# Side-chain swaps in a minibinder against a Collinsella tanakaei histidine phosphatase family protein

The site on this histidine phosphatase family protein from Collinsella tanakaei posed a mixed chemical problem. Aromatic and aliphatic side chains lay among acidic and basic ones, spread over helix, strand and loop. A binder had to cover greasy surface without stranding charged groups away from water or a partner.

Target sequence: MIKKLILVRHGKAQGLQPGQSDFDRALTDEARSVLASVDGFMRSFYLLDAHSASHATLWSSPAVRAMQTAHEVDLALGAGHDIVPVDSIWEQDADTFADQIAATDADCLIAVGHIPMLNDMIERLCGVELSLKPGGMAAIDMDETGRTGELEWFVQGPAID

Starting sequence of the 63-residue minibinder: MEVIKRTPVIERKGVEYVVVHDVDGSYAMFPASKAEKNMRGVMAYAPVANEYLRRRERERRRR

In silico complex, binder last:
Amino acid sequence: MIKKLILVRHGKAQGLQPGQSDFDRALTDEARSVLASVDGFMRSFYLLDAHSASHATLWSSPAVRAMQTAHEVDLALGAGHDIVPVDSIWEQDADTFADQIAATDADCLIAVGHIPMLNDMIERLCGVELSLKPGGMAAIDMDETGRTGELEWFVQGPAID
Amino acid sequence: MEVIKRTPVIERKGVEYVVVHDVDGSYAMFPASKAEKNMRGVMAYAPVANEYLRRRERERRRR
């Protein structure tokens, strides 16, 4: 059972380049810089108990932009976390992802992924319709079923458009 | 983070939420039932965050 679930939308990605697959699209240089700065994930994670977050299990879509974002999450939390690639997040398979969450034991699970699935999961889990921007996060206090919970907090950074 | 505006509660599906905006356009949102806990964190943010961020920056430079 997971006690706290944190859903993170990856940072802003570059546009698709000639010959490039969508899977390989990387974060923009600006997005990496903002996420790595003191005003990025470090500031956003202040709302967490630093002890809980520093011991978090860290999952990510295997897409390049998500893994790069998860790397910045790891650094903000003190580095040294294994980033576990989870295919259901890339595939936006909400049912499989929900089953994986319910089957996992962790005090805190952080998962980096994509919309629309992350927004759908927030609504499924806690009944709140929210729209994550790149780098935005929602924290959910999970109940004993591992299938529902309550929104603890939601954080959006400044618009980078 | 400097809190510059507290929006009145926003109701969704019978749950009331508080929205707190920062000067840089970022914001936090949380249920009113959790407001005391989460507001304490947000309102105490600057001094604790400055120390935490300075420590983190020193650690990044060592690596």

All structures and effects on binding were computational predictions, and none was measured. A script chose the swaps, and each variant was built on the best design so far and ranked against it.

## 1. R56K

Binder Arg56, in the helix, had no assignable contacts because the starting design could not be placed reliably on the target. Predicted binding after R56K was on par with that of the start, which was retained. The swap preserved the positive charge and left the placement uncertain.

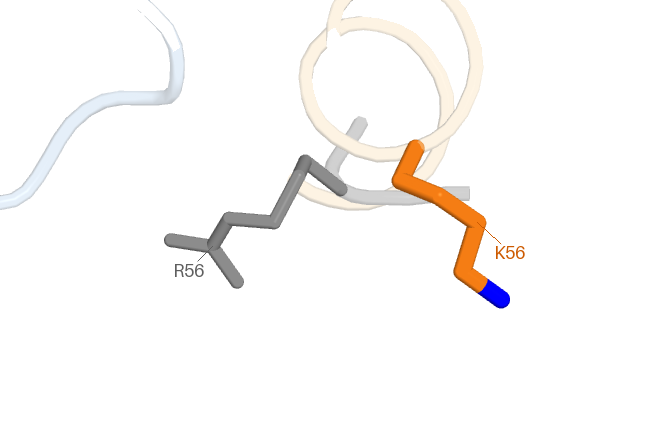
R56K with the old binder laid onto the new pose, old side chain gray and new orange; target residues, blue in close-ups, are too distant to be drawn. Only one of the repeated predictions is pictured each time, with dashes for its possible hydrogen bonds; some don't hold up in repeat predictions, and the text doesn't count them.

## 2. P31V

Binder Pro31, in the third strand and likewise without a known partner, became valine. Binding was computed for P31V, which hurt it, and the swap was dropped. Valine usually suits strands, but no dependable pose emerged to explain the decline.

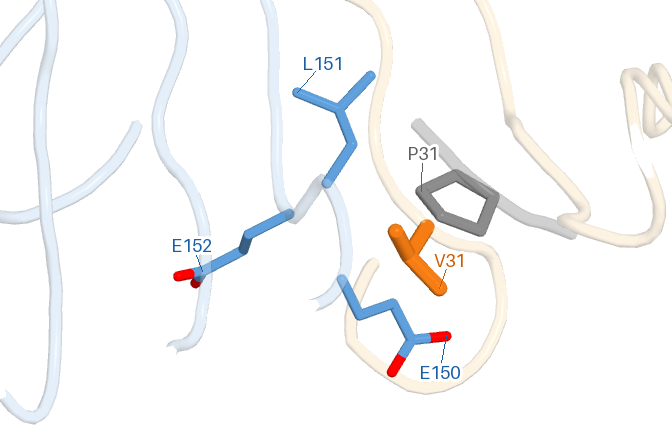
P31V beside target Glu150, Leu151 and Glu152.

## 3. K13R/S26N

These swaps replaced binder Lys13 in a loop and Ser26 in the third strand, neither with defined contacts. Predicted affinity after K13R/S26N stood below that of the start, which remained the best design so far. The complex was still unresolved, so neither swap could be singled out.

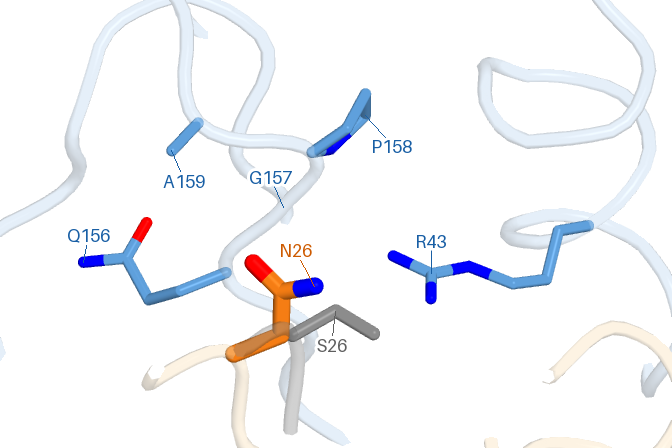
S26N with target Arg43 and the stretch from Gln156 to Ala159.

## 4. D22Y

Binder Asp22, in the second strand and with no established contact, became tyrosine. The binder bearing D22Y was predicted to stick far better than the start and became the best design so far.

The complex now had a credible pose, with Tyr22 lying against target Arg43. An aromatic ring offers a broad face to arginine's flat guanidinium group and aliphatic stem. That packing probably suited this spot better than a short carboxylate, even though aspartate carried the complementary charge.

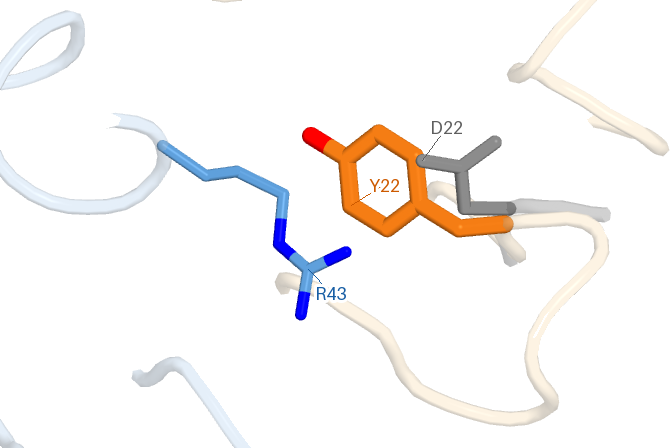
D22Y and target Arg43.

## 5. A28M/K34I

Binder Ala28, in the third strand, had only grazed target Leu47, Phe154 and Val155. Binder Lys34, in a loop, had formed salt bridges with target Asp141 and Glu150 and rested on Glu152. Predicted binding after A28M/K34I was far worse than that of the best design so far, and both swaps were discarded.

Met28 reached target Ser44, Leu47 and Val155, while Ile34 kept only the Glu152 contact. Binder Lys37, Asn38 and Ala44 also lost interactions. Lost charge pairing, crowding at position 28, or both could have been responsible.

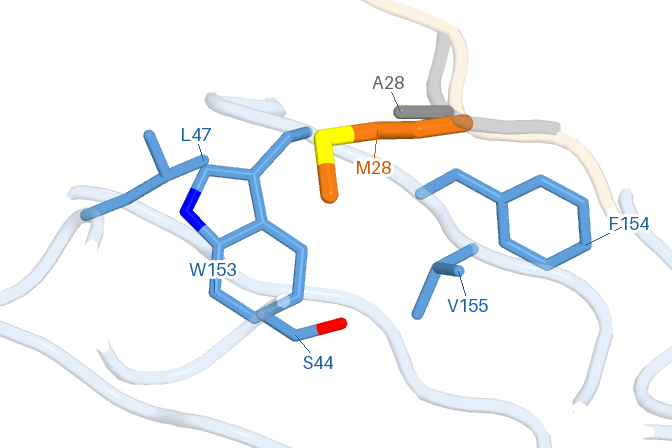
A28M among target Ser44, Leu47, Trp153, Phe154 and Val155.

## 6. Y27I

Binder Tyr27, in the third strand, had lain against target Phe154 and Gln156, sharing a backbone hydrogen bond with the latter. Y27I hurt binding in the prediction and was not kept.

Ile27 preserved the interactions with Gln156 but missed Phe154, and the binder's helix lost contacts with target Val38, Tyr46 and Leu47. Backbone pairing alone seemed insufficient, with the longer aromatic side chain needed to reach the target's ring.

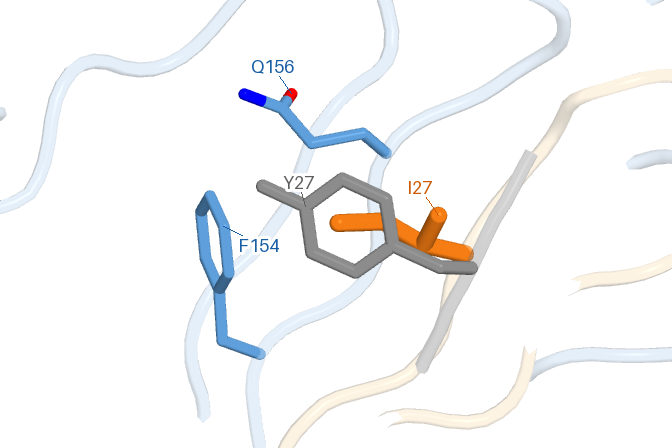
Y27I with target Phe154 and Gln156.

## 7. N38E

Binder Asn38, in the helix, had nestled against target Leu47 and Trp153 and hydrogen-bonded to the backbone of Glu152. Modelled affinity after N38E stood below that of the best design so far, so asparagine stayed.

Glu38 merely brushed Leu47, and the binder shifted. Its Met1 and Tyr17 found contacts, while its Phe30, Pro31 and Lys34 lost some. Glutamate is longer, is charged and lacks the amide's hydrogen-bond donor, which probably made it a poor match for the target's backbone.

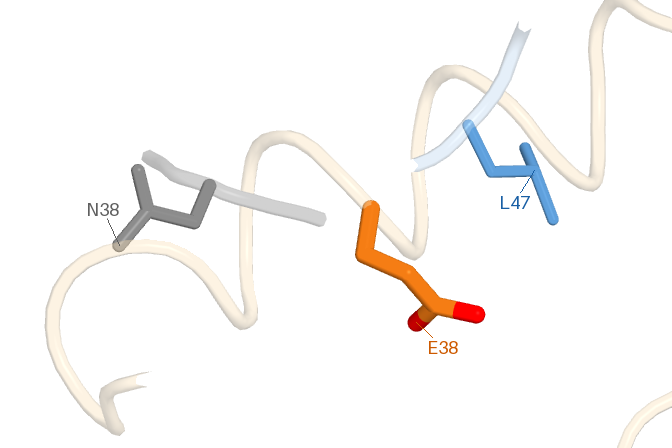
N38E near target Leu47, with the old binder laid onto the new pose.

## 8. D24K/F30N/K37Y

Binder loop residue Asp24 had paired with target Arg43, close to the like-charged Asp39, and binder strand residue Phe30 had leaned on target Trp153. In the binder's helix, Lys37 had bonded to target Glu152 and the Leu47 backbone, near the like-charged Lys4. The binder bearing D24K/F30N/K37Y was expected to stick far worse than the best design so far and was set aside.

No reliable pose remained. Removing salt bridges and aromatic packing together plausibly undid the interface, although each swap's share was unknown.

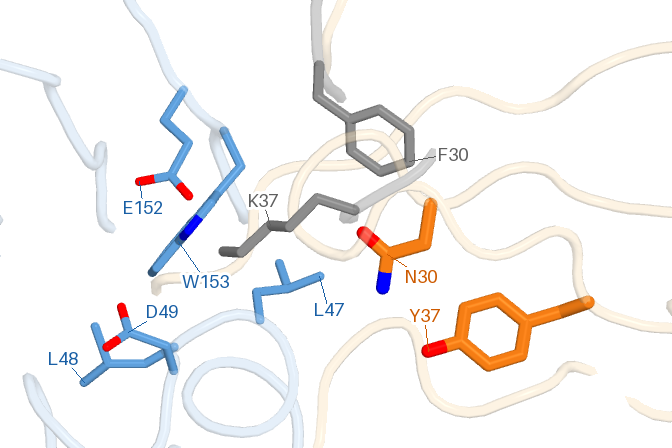
K37Y and F30N laid onto the earlier design's pose, with target Leu47, Leu48, Asp49, Glu152 and Trp153.

## 9. Y22W/Y45D/A49W

Binder Tyr22 had covered target Arg43. Binder Tyr45, in the helix, had fitted against target Val38, Arg43 and Tyr46, hydrogen-bonding to Asp39 and the Val38 backbone, while binder Ala49 had skimmed that valine. Computed binding after Y22W/Y45D/A49W was far worse than that of the best design so far, and none was retained.

Trp22 still met Arg43, but neither Asp45 nor Trp49 held a lasting target contact, and other helix contacts disappeared. Losing Tyr45 was a likely cause, though the tryptophans could also have contributed.

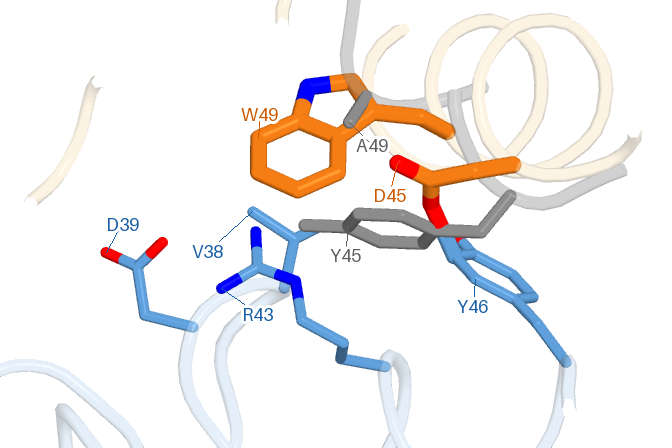
Y45D and A49W with target Val38, Asp39, Arg43 and Tyr46.

## 10. K34N/K37M

Binder Lys34 and Lys37 had together engaged the target's acidic Asp141, Glu150 and Glu152. Binding was modelled for K34N/K37M, which hurt it severely, so the lysines stayed.

Asn34 hardly reached target Glu152, while Met37 lay against target Leu47, Glu152 and Trp153. The binder moved, gaining contacts with target Gly127, Leu130 and Leu151 as its residues 22, 24 and 26 let go of target Arg43. The lysines' charge pairs probably helped set an orientation that nonpolar packing could not maintain.

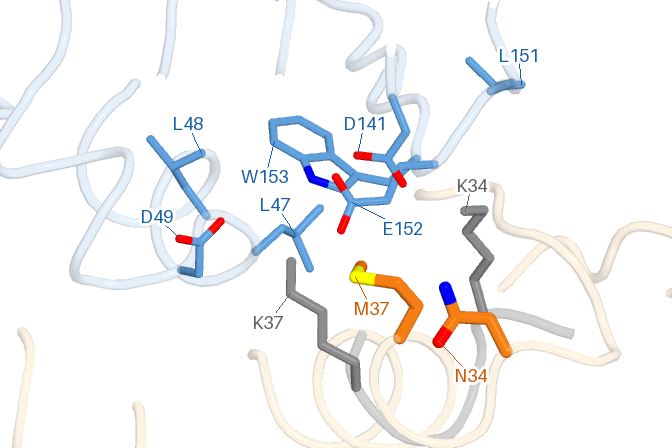
K37M and K34N with target residues including Leu47, Asp141, Glu152 and Trp153.

## 11. Y45R

Binder Tyr45, which had spanned target Val38, Asp39, Arg43 and Tyr46, was now swapped alone. Predicted affinity after Y45R stood far below that of the best design so far, and the variant was dropped.

In a shifted pose, Arg45 held only target Tyr46, through packing and a hydrogen bond to its backbone. Binder Lys37, Asn38 and Ala44 lost contacts too. The site appeared to favor a rigid ring with a polar tip, which neither arginine nor the earlier aspartate supplied.

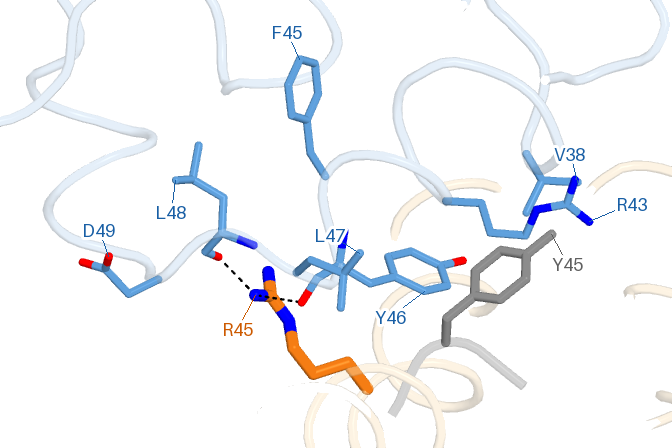
Y45R with target residues including Val38, Arg43 and Tyr46.

## 12. A28V/Y52D

Binder Ala28 had made only glancing contact with target Leu47, Phe154 and Val155, and binder Tyr52, in the helix, had rested on target Val38. The binder bearing A28V/Y52D was predicted to stick better than the best design so far and replaced it.

Val28 settled against target Val155, and Asp52 still touched Val38. Valine may have filled a small gap, or position 52 may have suited a smaller, polar residue. The paired swaps did not separate these possibilities.

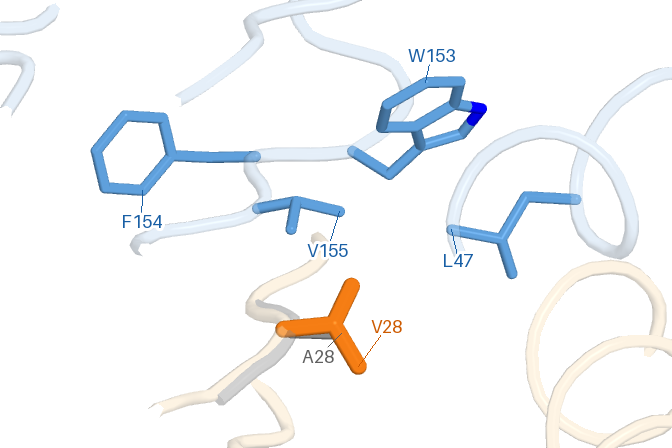
A28V with target Leu47, Trp153, Phe154 and Val155.

## 13. Y22Q

Binder Tyr22, still lying on target Arg43, became glutamine. Predicted binding after Y22Q was far worse than that of the best design so far, so tyrosine was kept.

Gln22 scarcely met the arginine, and a new contact between binder Met29 and target Leu130 did not compensate. Since glutamine is neutral too, the earlier gain from D22Y probably reflected the ring's packing more than the removal of negative charge.

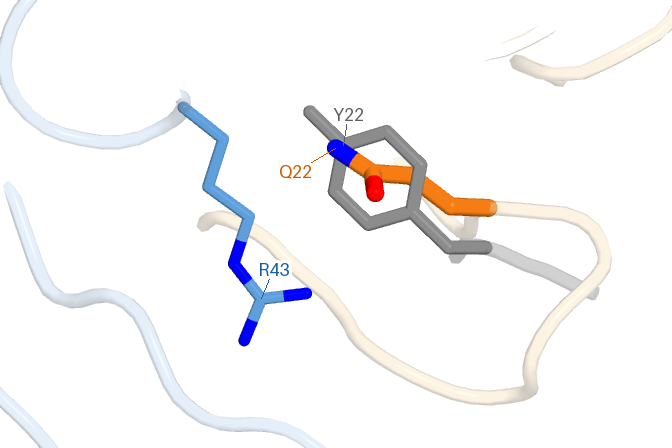
Y22Q and target Arg43.

## 14. R56K

This swap recurred in a defined complex, where binder Arg56 had formed a salt bridge with target Asp39. Binding was computed for R56K, which neither helped nor hurt appreciably, and arginine remained.

Lys56 preserved the bridge, while binder Asp52 came near the like-charged Asp39. Either basic side chain seemed adequate here.

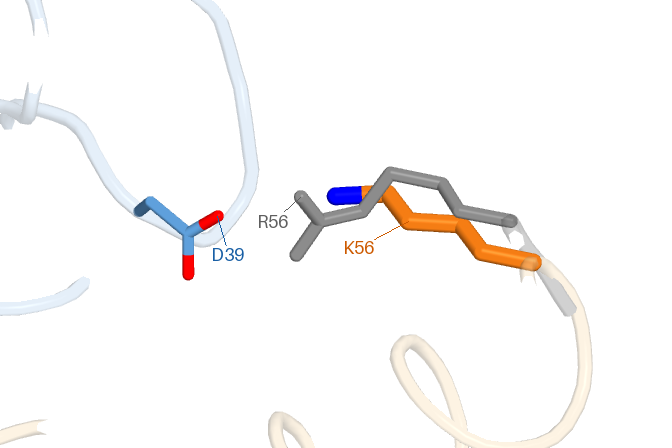
R56K and target Asp39.

## 15. P8E/S26Q/V28A

Binder Pro8, in the first strand, had no persistent target contact. Binder Ser26 had hydrogen-bonded to target Arg43, and binder Val28 had pressed on target Val155. Predicted affinity after P8E/S26Q/V28A stood above that of the best design so far, and all three swaps were carried forward.

Glu8 found no steady partner, Gln26 lay along target Gly157 and Pro158, and Ala28 returned to light contact. Binder Tyr45 added packing with target Met42 and traded its hydrogen bond to Asp39 for one to Arg43, while binder Ala49 closed on target Val38. Glutamine's reach, longer than that of serine or asparagine, may have helped, but no variant isolated it. Valine at position 28 was evidently dispensable.

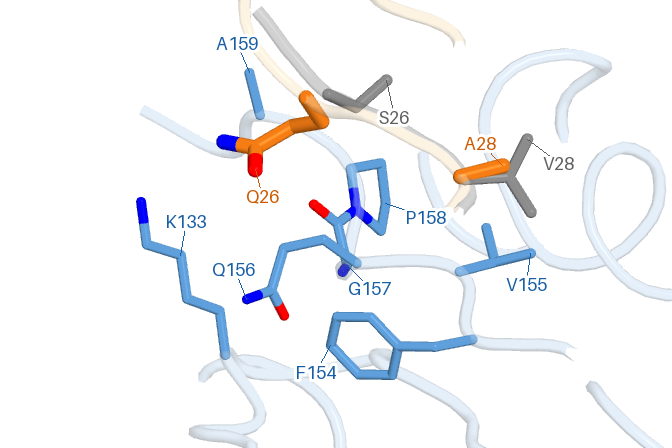
S26Q and V28A with target Lys133 and the stretch from Phe154 to Ala159.

## 16. A28L/K34Y/A49G

Binder Ala28 had brushed target Phe154 and Val155, and binder Ala49 had touched target Val38. Binder Lys34 had paired with target Asp141 and Glu150 while lying across Leu151 and Glu152. The binder bearing A28L/K34Y/A49G was predicted to stick far worse than the best design so far and was discarded.

Leu28 met target Leu47, Tyr34 met target Glu152 and Trp153, and Gly49 lost contact. The pose changed, separating binder Tyr22 from target Arg43. As in variant 5, bulk at position 28 was confounded with lost charge at 34, and glycine may also have loosened the helix.

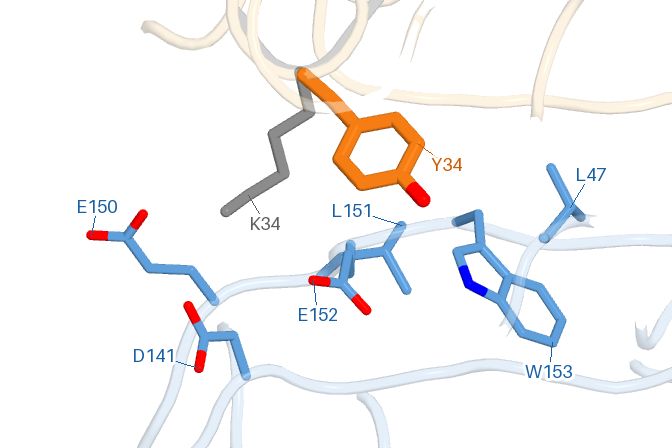
K34Y with target Leu47, Asp141 and the stretch from Glu150 to Trp153.

## 17. Y27K/P31H

In the binder's third strand, Tyr27 had covered target Phe154 and Gln156, and Pro31 had sat on target Leu151. Modelled binding after Y27K/P31H was far worse than that of the best design so far, and neither swap was kept.

Lys27 held Gln156 but, like isoleucine, missed Phe154. His31 packed and hydrogen-bonded with target Glu150 and Glu152, yet the binder shifted and lost contacts with target Arg43, Glu129 and Ala159. The new local bonds apparently could not offset the missing ring and the altered alignment.

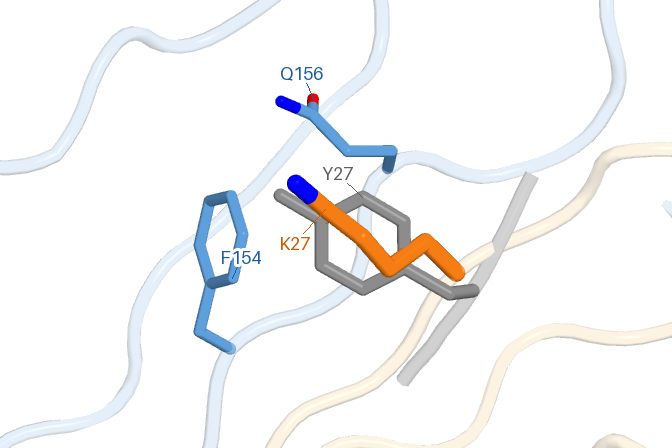
Y27K with target Phe154 and Gln156.

## 18. V42F

Binder Val42, in the helix, had only just reached target Leu47. Binding was computed for V42F, which hurt it greatly, so valine stayed.

Phe42 contacted target Leu47 and Leu48, but the pose moved. Despite some new contacts, binder Asp24, Gln26 and Lys34 lost their packing with target Ala159, Pro158 and Leu151, respectively. The large ring probably acted as a wedge.

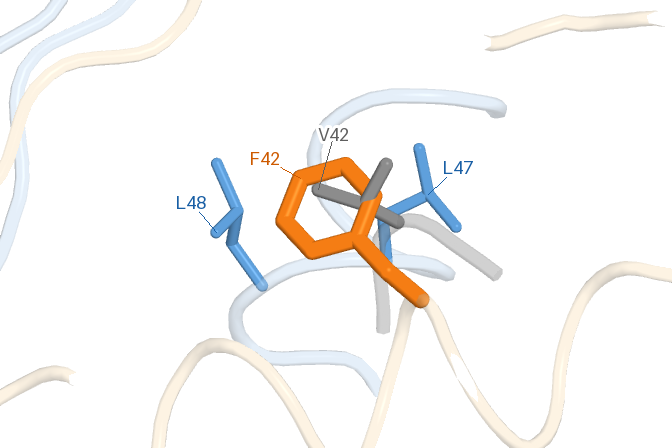
V42F with target Leu47 and Leu48.

## The best design and what the target wants

Variant 15 was the best overall. It differed from the start by P8E/D22Y/S26Q/Y52D and was predicted to bind far better, with a confidently modelled interface.

Final sequence: MEVIKRTEVIERKGVEYVVVHYVDGQYAMFPASKAEKNMRGVMAYAPVANEDLRRRERERRRR

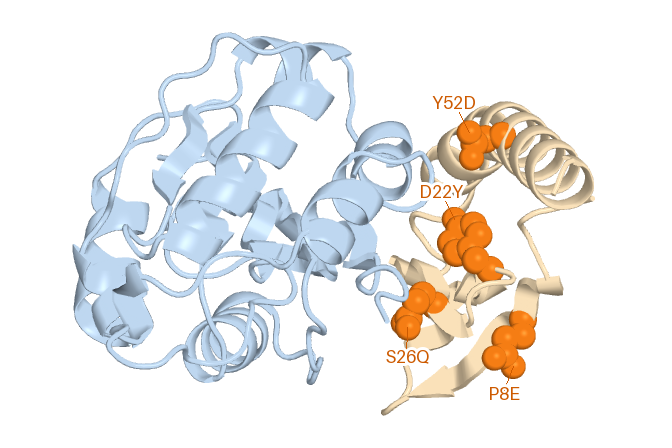
The final complex, with the target pale blue, the binder pale orange and side chains differing from the start as orange spheres.

The predictions most clearly favored tyrosines at binder positions 22 and 45, both against target Arg43, with Tyr45 also engaging target Val38, Met42 and Tyr46. Single swaps further supported an aromatic ring at binder position 27 for target Phe154, and a short amide at binder position 38 for the target's Glu152 backbone and Trp153.

The binder's third strand paired through the backbones of Tyr27 and Met29 with target Gln156 and Phe154, while its Phe30 and Pro31 covered target Trp153 and Leu151. The favored designs kept binder Lys34 and Lys37 opposite target Asp141, Glu150 and Glu152, although these lysines were only ever changed in combinations. Binder Lys13, Asp24 and Arg56 paired with target Glu129, Arg43 and Asp39, respectively, and lysine served equally at position 56.

The predictions disfavored trading the interface tyrosines at 22, 27 and 45 for nonaromatic residues, putting glutamate at 38 or adding a ring at 42. Less directly, they argued against neutralizing Lys34 and Lys37 or going larger than valine at 28. A lightly touching side chain did not necessarily mark spare room, and new contacts that came with a displaced binder consistently accompanied weaker predicted binding.